# Tuning a minibinder against an actinomycete carrier domain

The starting design was an 88-residue minibinder that rested its first two helices and a terminal loop against a carrier domain-containing protein from Actinomycetes.

Target, possibly one domain of the full protein: MTDDELGRRVRAMVGEMSPLGPREALPEHRMTEDLGFDSLATVELTTALEEEFGLEPIDEESAMDVLTVADLVELVRSSGAVTH

Starting design: SDRKKEIREIFKEEYRDDQIEFQKEVKKLRKEAGLDPKELKKFKRKAKRIQKAYITEFAEKLGKRYGFSKEEVDDLLEDLFEQIDAWD

Backbone model:
Amino acid sequence: MTDDELGRRVRAMVGEMSPLGPREALPEHRMTEDLGFDSLATVELTTALEEEFGLEPIDEESAMDVLTVADLVELVRSSGAVTH
Amino acid sequence: SDRKKEIREIFKEEYRDDQIEFQKEVKKLRKEAGLDPKELKKFKRKAKRIQKAYITEFAEKLGKRYGFSKEEVDDLLEDLFEQIDAWD
Repeated sequence: MTDDELGRRVRAMVGEMSPLGPREALPEHRMTEDLGFDSLATVELTTALEEEFGLEPIDEESAMDVLTVADLVELVRSSGAVTH
Repeated sequence: SDRKKEIREIFKEEYRDDQIEFQKEVKKLRKEAGLDPKELKKFKRKAKRIQKAYITEFAEKLGKRYGFSKEEVDDLLEDLFEQIDAWD
């Protein structure tokens, strides 16, 4: 999966799982302030991402330190996502 | 009003480590629930209960440390519980 495709798929999942209801997730959107993710929603999202992309478990401290959707995409990439 | 905002900001900053432990515990339960809709519903109900327990215990400790009144702690918890119950 290419880097562009990874970003698009991650952003699609983020937008679909937004606690504020389905919406477009832009790279600059902030997870909490713009998209409404809190502790429980973040757990659901990271679990879904790990399953979708076959990732190593995402460390909860690292996930909590993510500010934007772009930051989340980079966390997913660094967690072992296959980019073929 | 300004005092309530100040208390919420102190809580958010101080609660970080407990939030991490809550997320670790709840993530294990989420993975056990899998994809079954009935199990996912049970998971969400249990996760909200766990979050409320963590927040209650911490808010009481924080109130003693910073000298918040019982009314101030109860107001904080009411606000946090409303946010937790709004998930779904």

Binder helix 1 supplied most of the interface. Its R16, K27 and K31 formed salt bridges with acidic target residues, while Q19, I20, F22 and Q23 covered the surface around target S39 and M64. On helix 2, F43 and A47 packed against target L40.

All structures and binding effects here were computed from models, not measured. Each mutant was compared with its parent, the best design up to that point.

## The acidic patches and the terminal loop

The R16M/K44R mutant, built from the starting design, was predicted to be the weaker binder. Binder R16 had paired with target E61 and D65 and leaned on M64, while binder K44 only grazed target E44. The mutant had no reliable pose. Methionine cannot form salt bridges, a plausible cost, but neither mutation was tested alone.

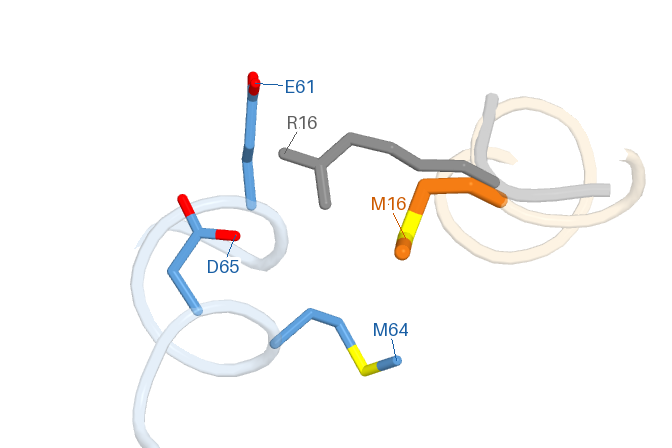
R16M beside target E61, M64 and D65, with the old side chain gray, the new one orange and target residues blue. Each close-up shows one of several predicted models, with close polar atoms joined by dashes; the text follows the consensus of the predictions, so the two can differ.

R16N/V26I read as a probable loss in predicted affinity. Binder V26 had only brushed target L40 and V43, and the mutant's placement was uncertain. The charge at position 16 was again gone, suggesting that it mattered, although isoleucine may have contributed.

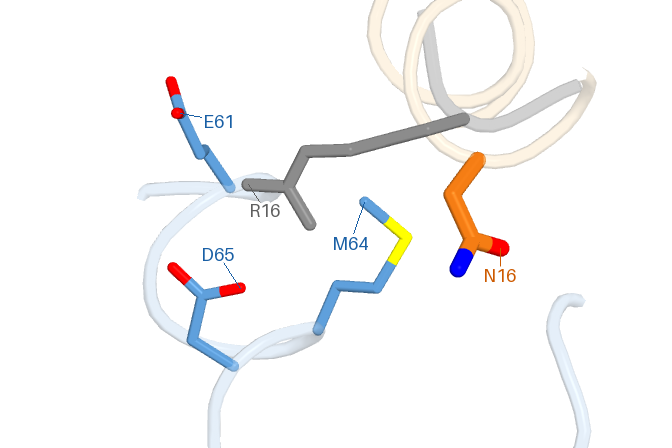
R16N overlaid on the parent's pose, near target E61, M64 and D65.

In brief, the prediction for K27N/W87Y was far worse. Binder K27 had lain across target V43, bridged to E50 and E60, and hydrogen-bonded to T46 and the I58 backbone. Binder W87 had rested on target A41. No dependable pose emerged, but short, neutral asparagine seemed unlikely to replace lysine's network. The tyrosine's share was unknown.

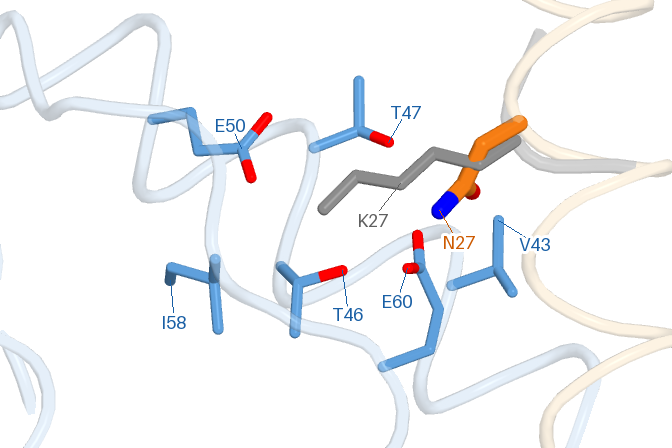
K27N overlaid on the parent's pose, among target V43, T46, E50, I58 and E60.

W87N, also made from the starting design, was predicted to bind more strongly. This loop residue traded packing on target A41 for a hydrogen bond to D38, whose carboxylate probably suited a small amide donor. Elsewhere, binder Q19 gained packing on target S39 and binder F43 on target E44, while R16 lost its bridge to target E61. This mutant became the parent.

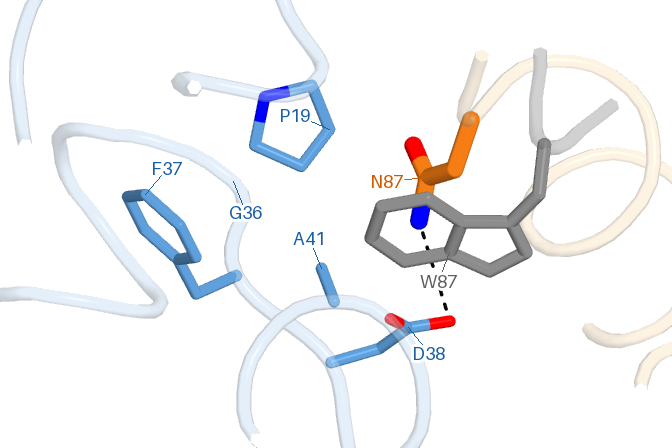
W87N beside target P19, F37, D38 and A41.

## Opposite target E60

The likely effect of K24M was a loss in computed affinity. Both lysine and methionine packed against target E60, so the contacts did not explain the difference. A positive charge may have helped near this acidic surface even without a salt bridge.

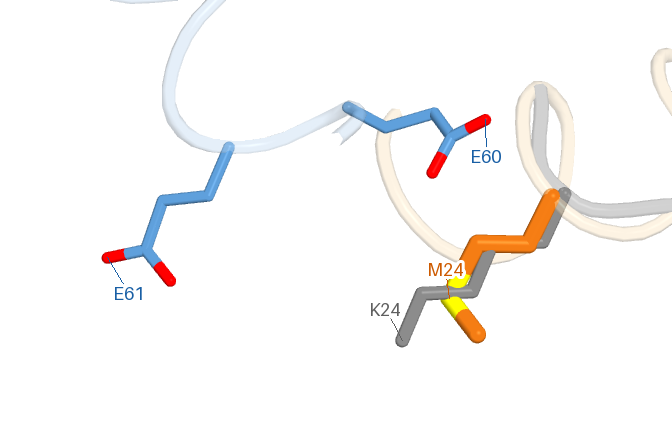
K24M facing target E60 and E61.

In a word, the prediction for K24R was worse. Arginine kept the charge and packing and even added a salt bridge to target E60. Charge alone therefore could not explain the preference for lysine, and an extra contact did not guarantee improvement.

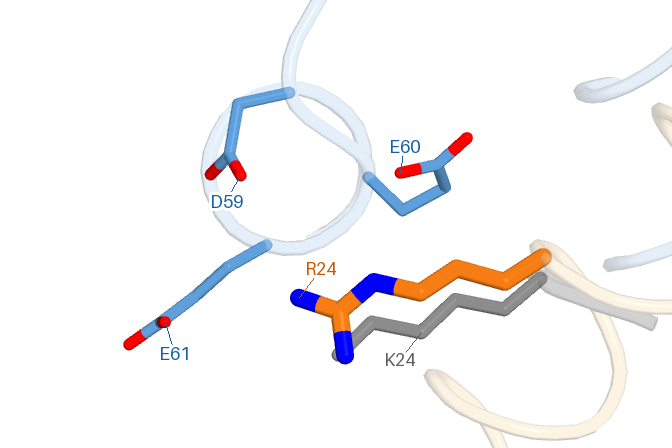
K24R facing target D59, E60 and E61.

## Around target S39, L40 and M64

Built on the W87N parent, V26L/F43R was predicted to be a far weaker binder. Binder F43 had packed on target L40 and E44, with V26 at the fringe of target L40 and V43. The mutant could not be placed with confidence. A charge against nonpolar L40, crowding at position 26, or both could have been responsible.

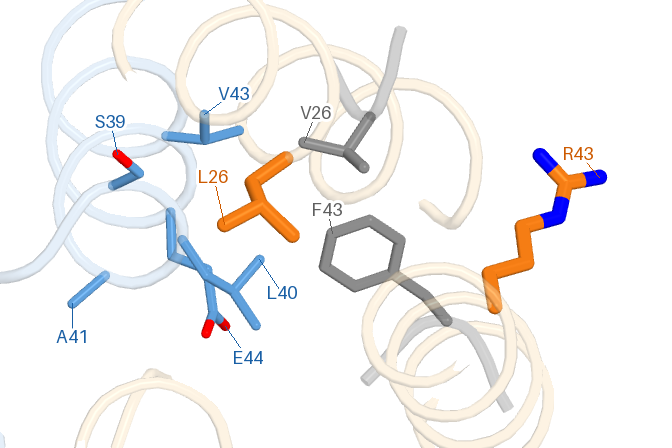
V26L/F43R overlaid on the parent's pose, near target L40, V43 and E44.

I20R looked like a large loss in predicted affinity. Binder I20 had packed against target E61 and M64, and arginine gave no trustworthy pose. Despite the nearby acids, this site appeared to favor compact hydrophobic packing over a long, charged side chain.

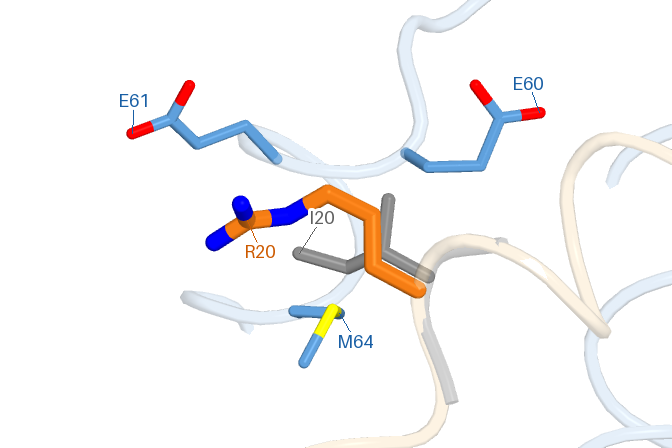
I20R beside target E60, E61 and M64.

The computed verdict on I20W/F43Y was far worse. Both mutations altered packing residues, one facing target E61 and M64 and the other L40 and E44, and the binding geometry became uncertain. Tryptophan's bulk or tyrosine's hydroxyl may have fitted poorly, but their effects were not separated.

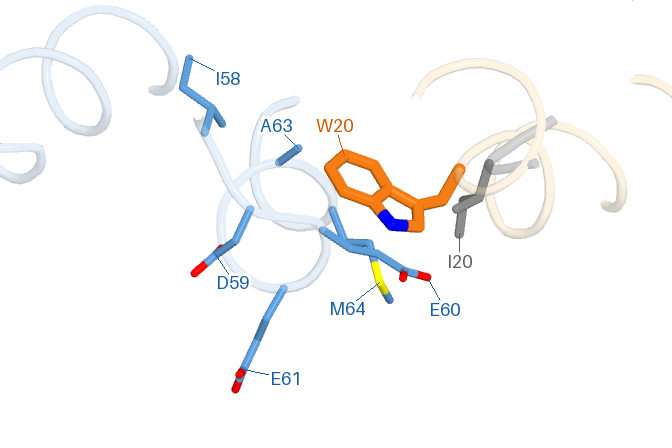
I20W beside target E60, E61, A63 and M64.

The F22N mutant was expected to bind far more weakly than its parent. The binder's ring had lain against target S39, and no clear pose remained without it. Asparagine probably offered too little surface, a reminder that a polar target residue does not always call for a polar partner.

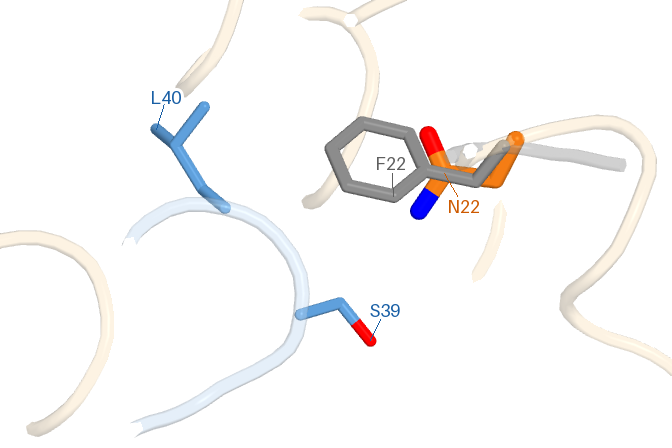
F22N overlaid on the parent's pose, near target S39 and L40.

For R16L/Q23N, the modelling pointed to a large drop in affinity. Binder R16 had contacted target M64 and D65, and Q23 had packed across target S39, V43 and E60. The new contacts were unresolved. Leucine removed a charge and asparagine shortened the amide's reach, either of which could have hurt.

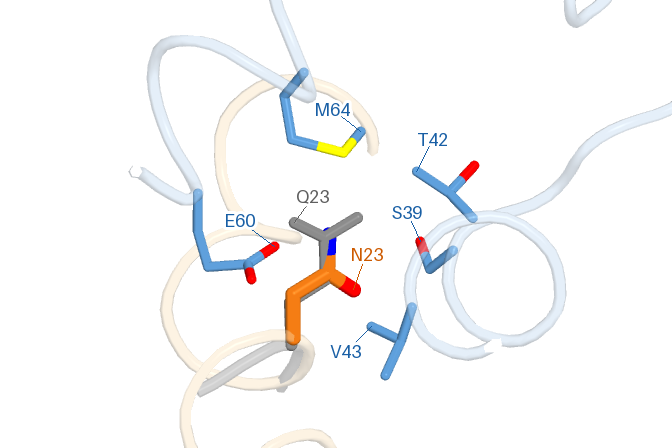
Q23N among target S39, V43, E60 and M64.

Put simply, Q19M was far worse by prediction. Binder Q19 had hydrogen-bonded to target S39 while packing on S39 and M64, whereas the mutant had no convincing pose. Methionine is similar in size but a poor hydrogen-bond partner, which suggested that the polar tip mattered.

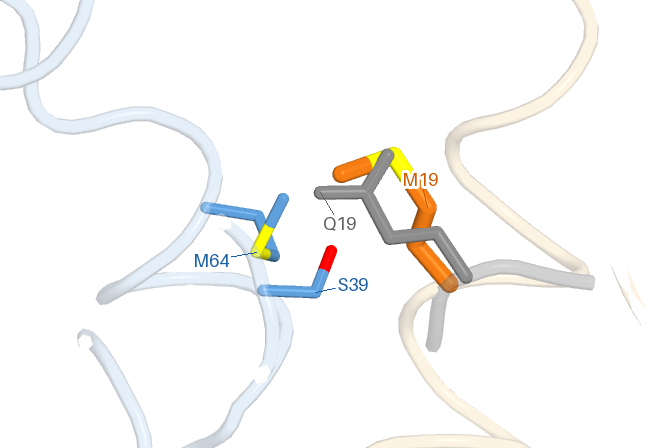
Q19M beside target S39 and M64.

## Along the target helix from S39 to E44

K44L made the parent a far weaker predicted binder. In the W87N background, binder K44 had formed a salt bridge with target E44. Leucine could offer that carboxylate neither charge nor a side-chain hydrogen bond, which may explain why the mutant lacked a well-defined pose.

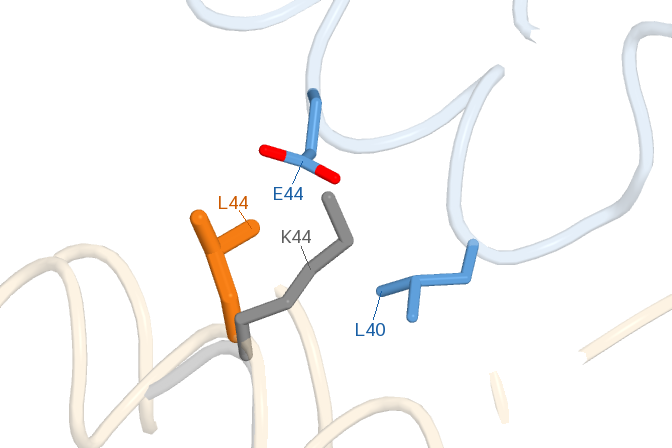
K44L overlaid on the parent's pose, near target L40 and E44.

V26A read as a probable gain in predicted affinity. Valine had only skimmed target L40 and V43, yet the smaller alanine packed on V43. Less bulk may have let the surfaces settle together, and alanine also favors helices more than branched valine does. V26A joined W87N in the parent.

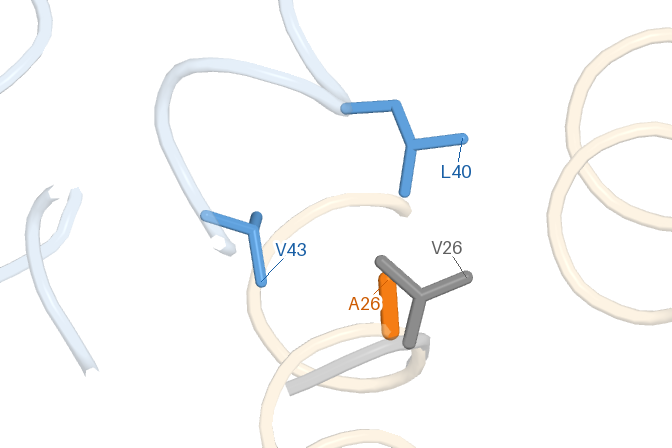
V26A facing target L40 and V43.

In a word, the prediction for Q19D/D88Q was better. Binder D19 kept the hydrogen bond to target S39 and the packing on M64, though it no longer packed on S39. Binder Q23 lost a hydrogen bond to the S39 backbone, and position 88 had no lasting target contact before or after. These contacts did not explain the gain, and neither mutation could be credited alone. Both were carried forward.

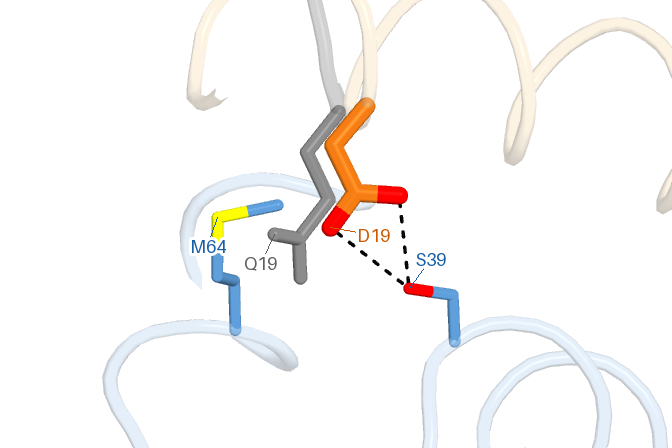
Q19D beside target S39 and M64.

Built from this new parent, A26V/Q51N was predicted to bind far more weakly. Binder A26 had packed on target V43, while Q51 had hardly reached target S39 and L40. The mutant's pose was unreliable. The result fitted a preference for alanine at 26, although Q51N may have added to the loss.

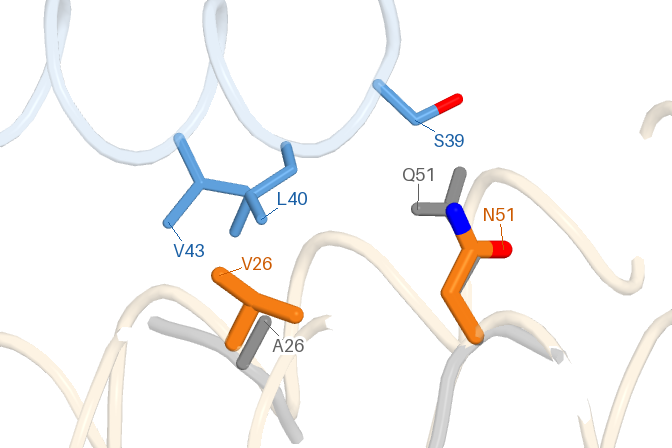
A26V/Q51N overlaid on the parent's pose, near target S39, L40 and V43.

Q51E probably made no real difference to predicted affinity. The binder's glutamate only grazed target S39, and binder N87 gained packing on target D38. So peripheral a position could apparently tolerate a charge of similar size. The parent kept Q51.

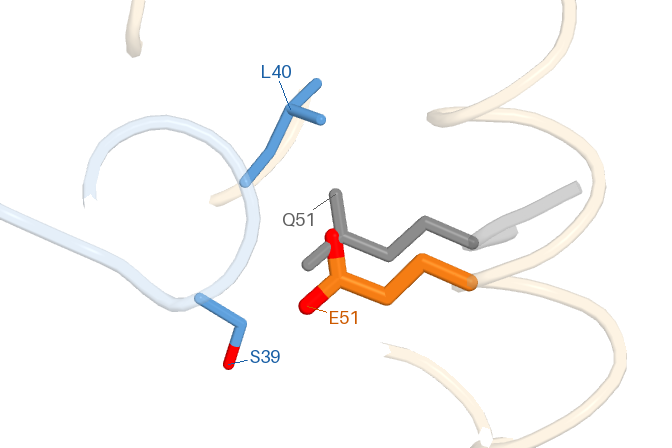
Q51E near target S39 and L40.

Summed up, Q23T/F43Y was predicted to be far worse. Binder T23 still packed on target S39, V43 and E60 and added M64, but Y43 made only glancing contact with target L40, V43 and E44. Target E44 also switched its salt bridge from binder K44 to R30. Looser packing at 43 was a plausible cause, though F43Y was never tested alone.

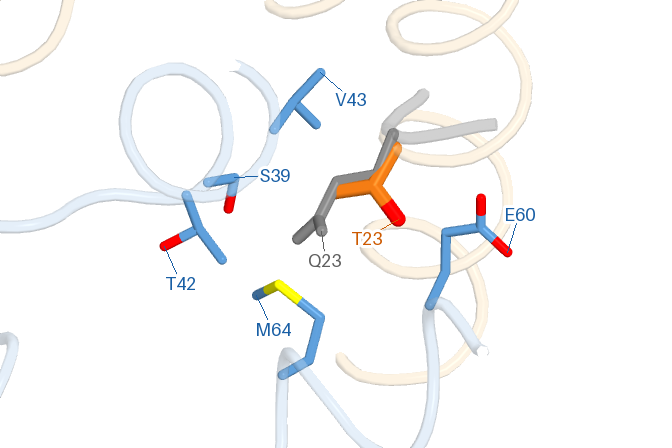
Q23T among target S39, V43, E60 and M64.

## The whole interface

The best design carried Q19D/V26A/W87N/D88Q. It had a confidently modelled interface and was predicted to bind far better than the starting design.

Final sequence: SDRKKEIREIFKEEYRDDDIEFQKEAKKLRKEAGLDPKELKKFKRKAKRIQKAYITEFAEKLGKRYGFSKEEVDDLLEDLFEQIDANQ

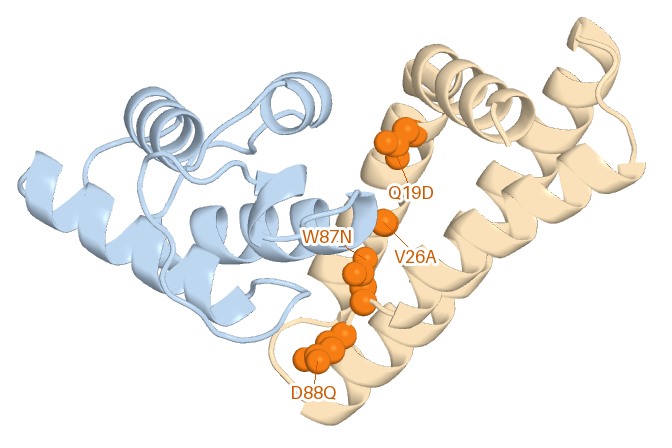
The final complex, with the target pale blue, the binder pale orange and the side chains that differ from the start as orange spheres.

The predictions favored close packing bordered by positive charge. Binder I20, F22, F43 and A47 supplied nonpolar surface against target M64, S39 and L40, while a small A26 and a long, polar Q23 met target V43. Around them, binder R16 paired with target D65, K27 and K31 with target E50, and K44 with target E44. Lysine was also preferred at 24. Short hydrogen-bonding side chains suited position 19, facing target S39, and position 87, facing target D38.

The predictions argued against arginine at 20, asparagine at 22, methionine or arginine at 24, and nonpolar replacements at 19 or 44. With less certainty, because the evidence came from paired mutations, they also discouraged removing the charge at 16 or 27, shortening Q23, placing leucine or isoleucine at 26, and adding polarity at 43.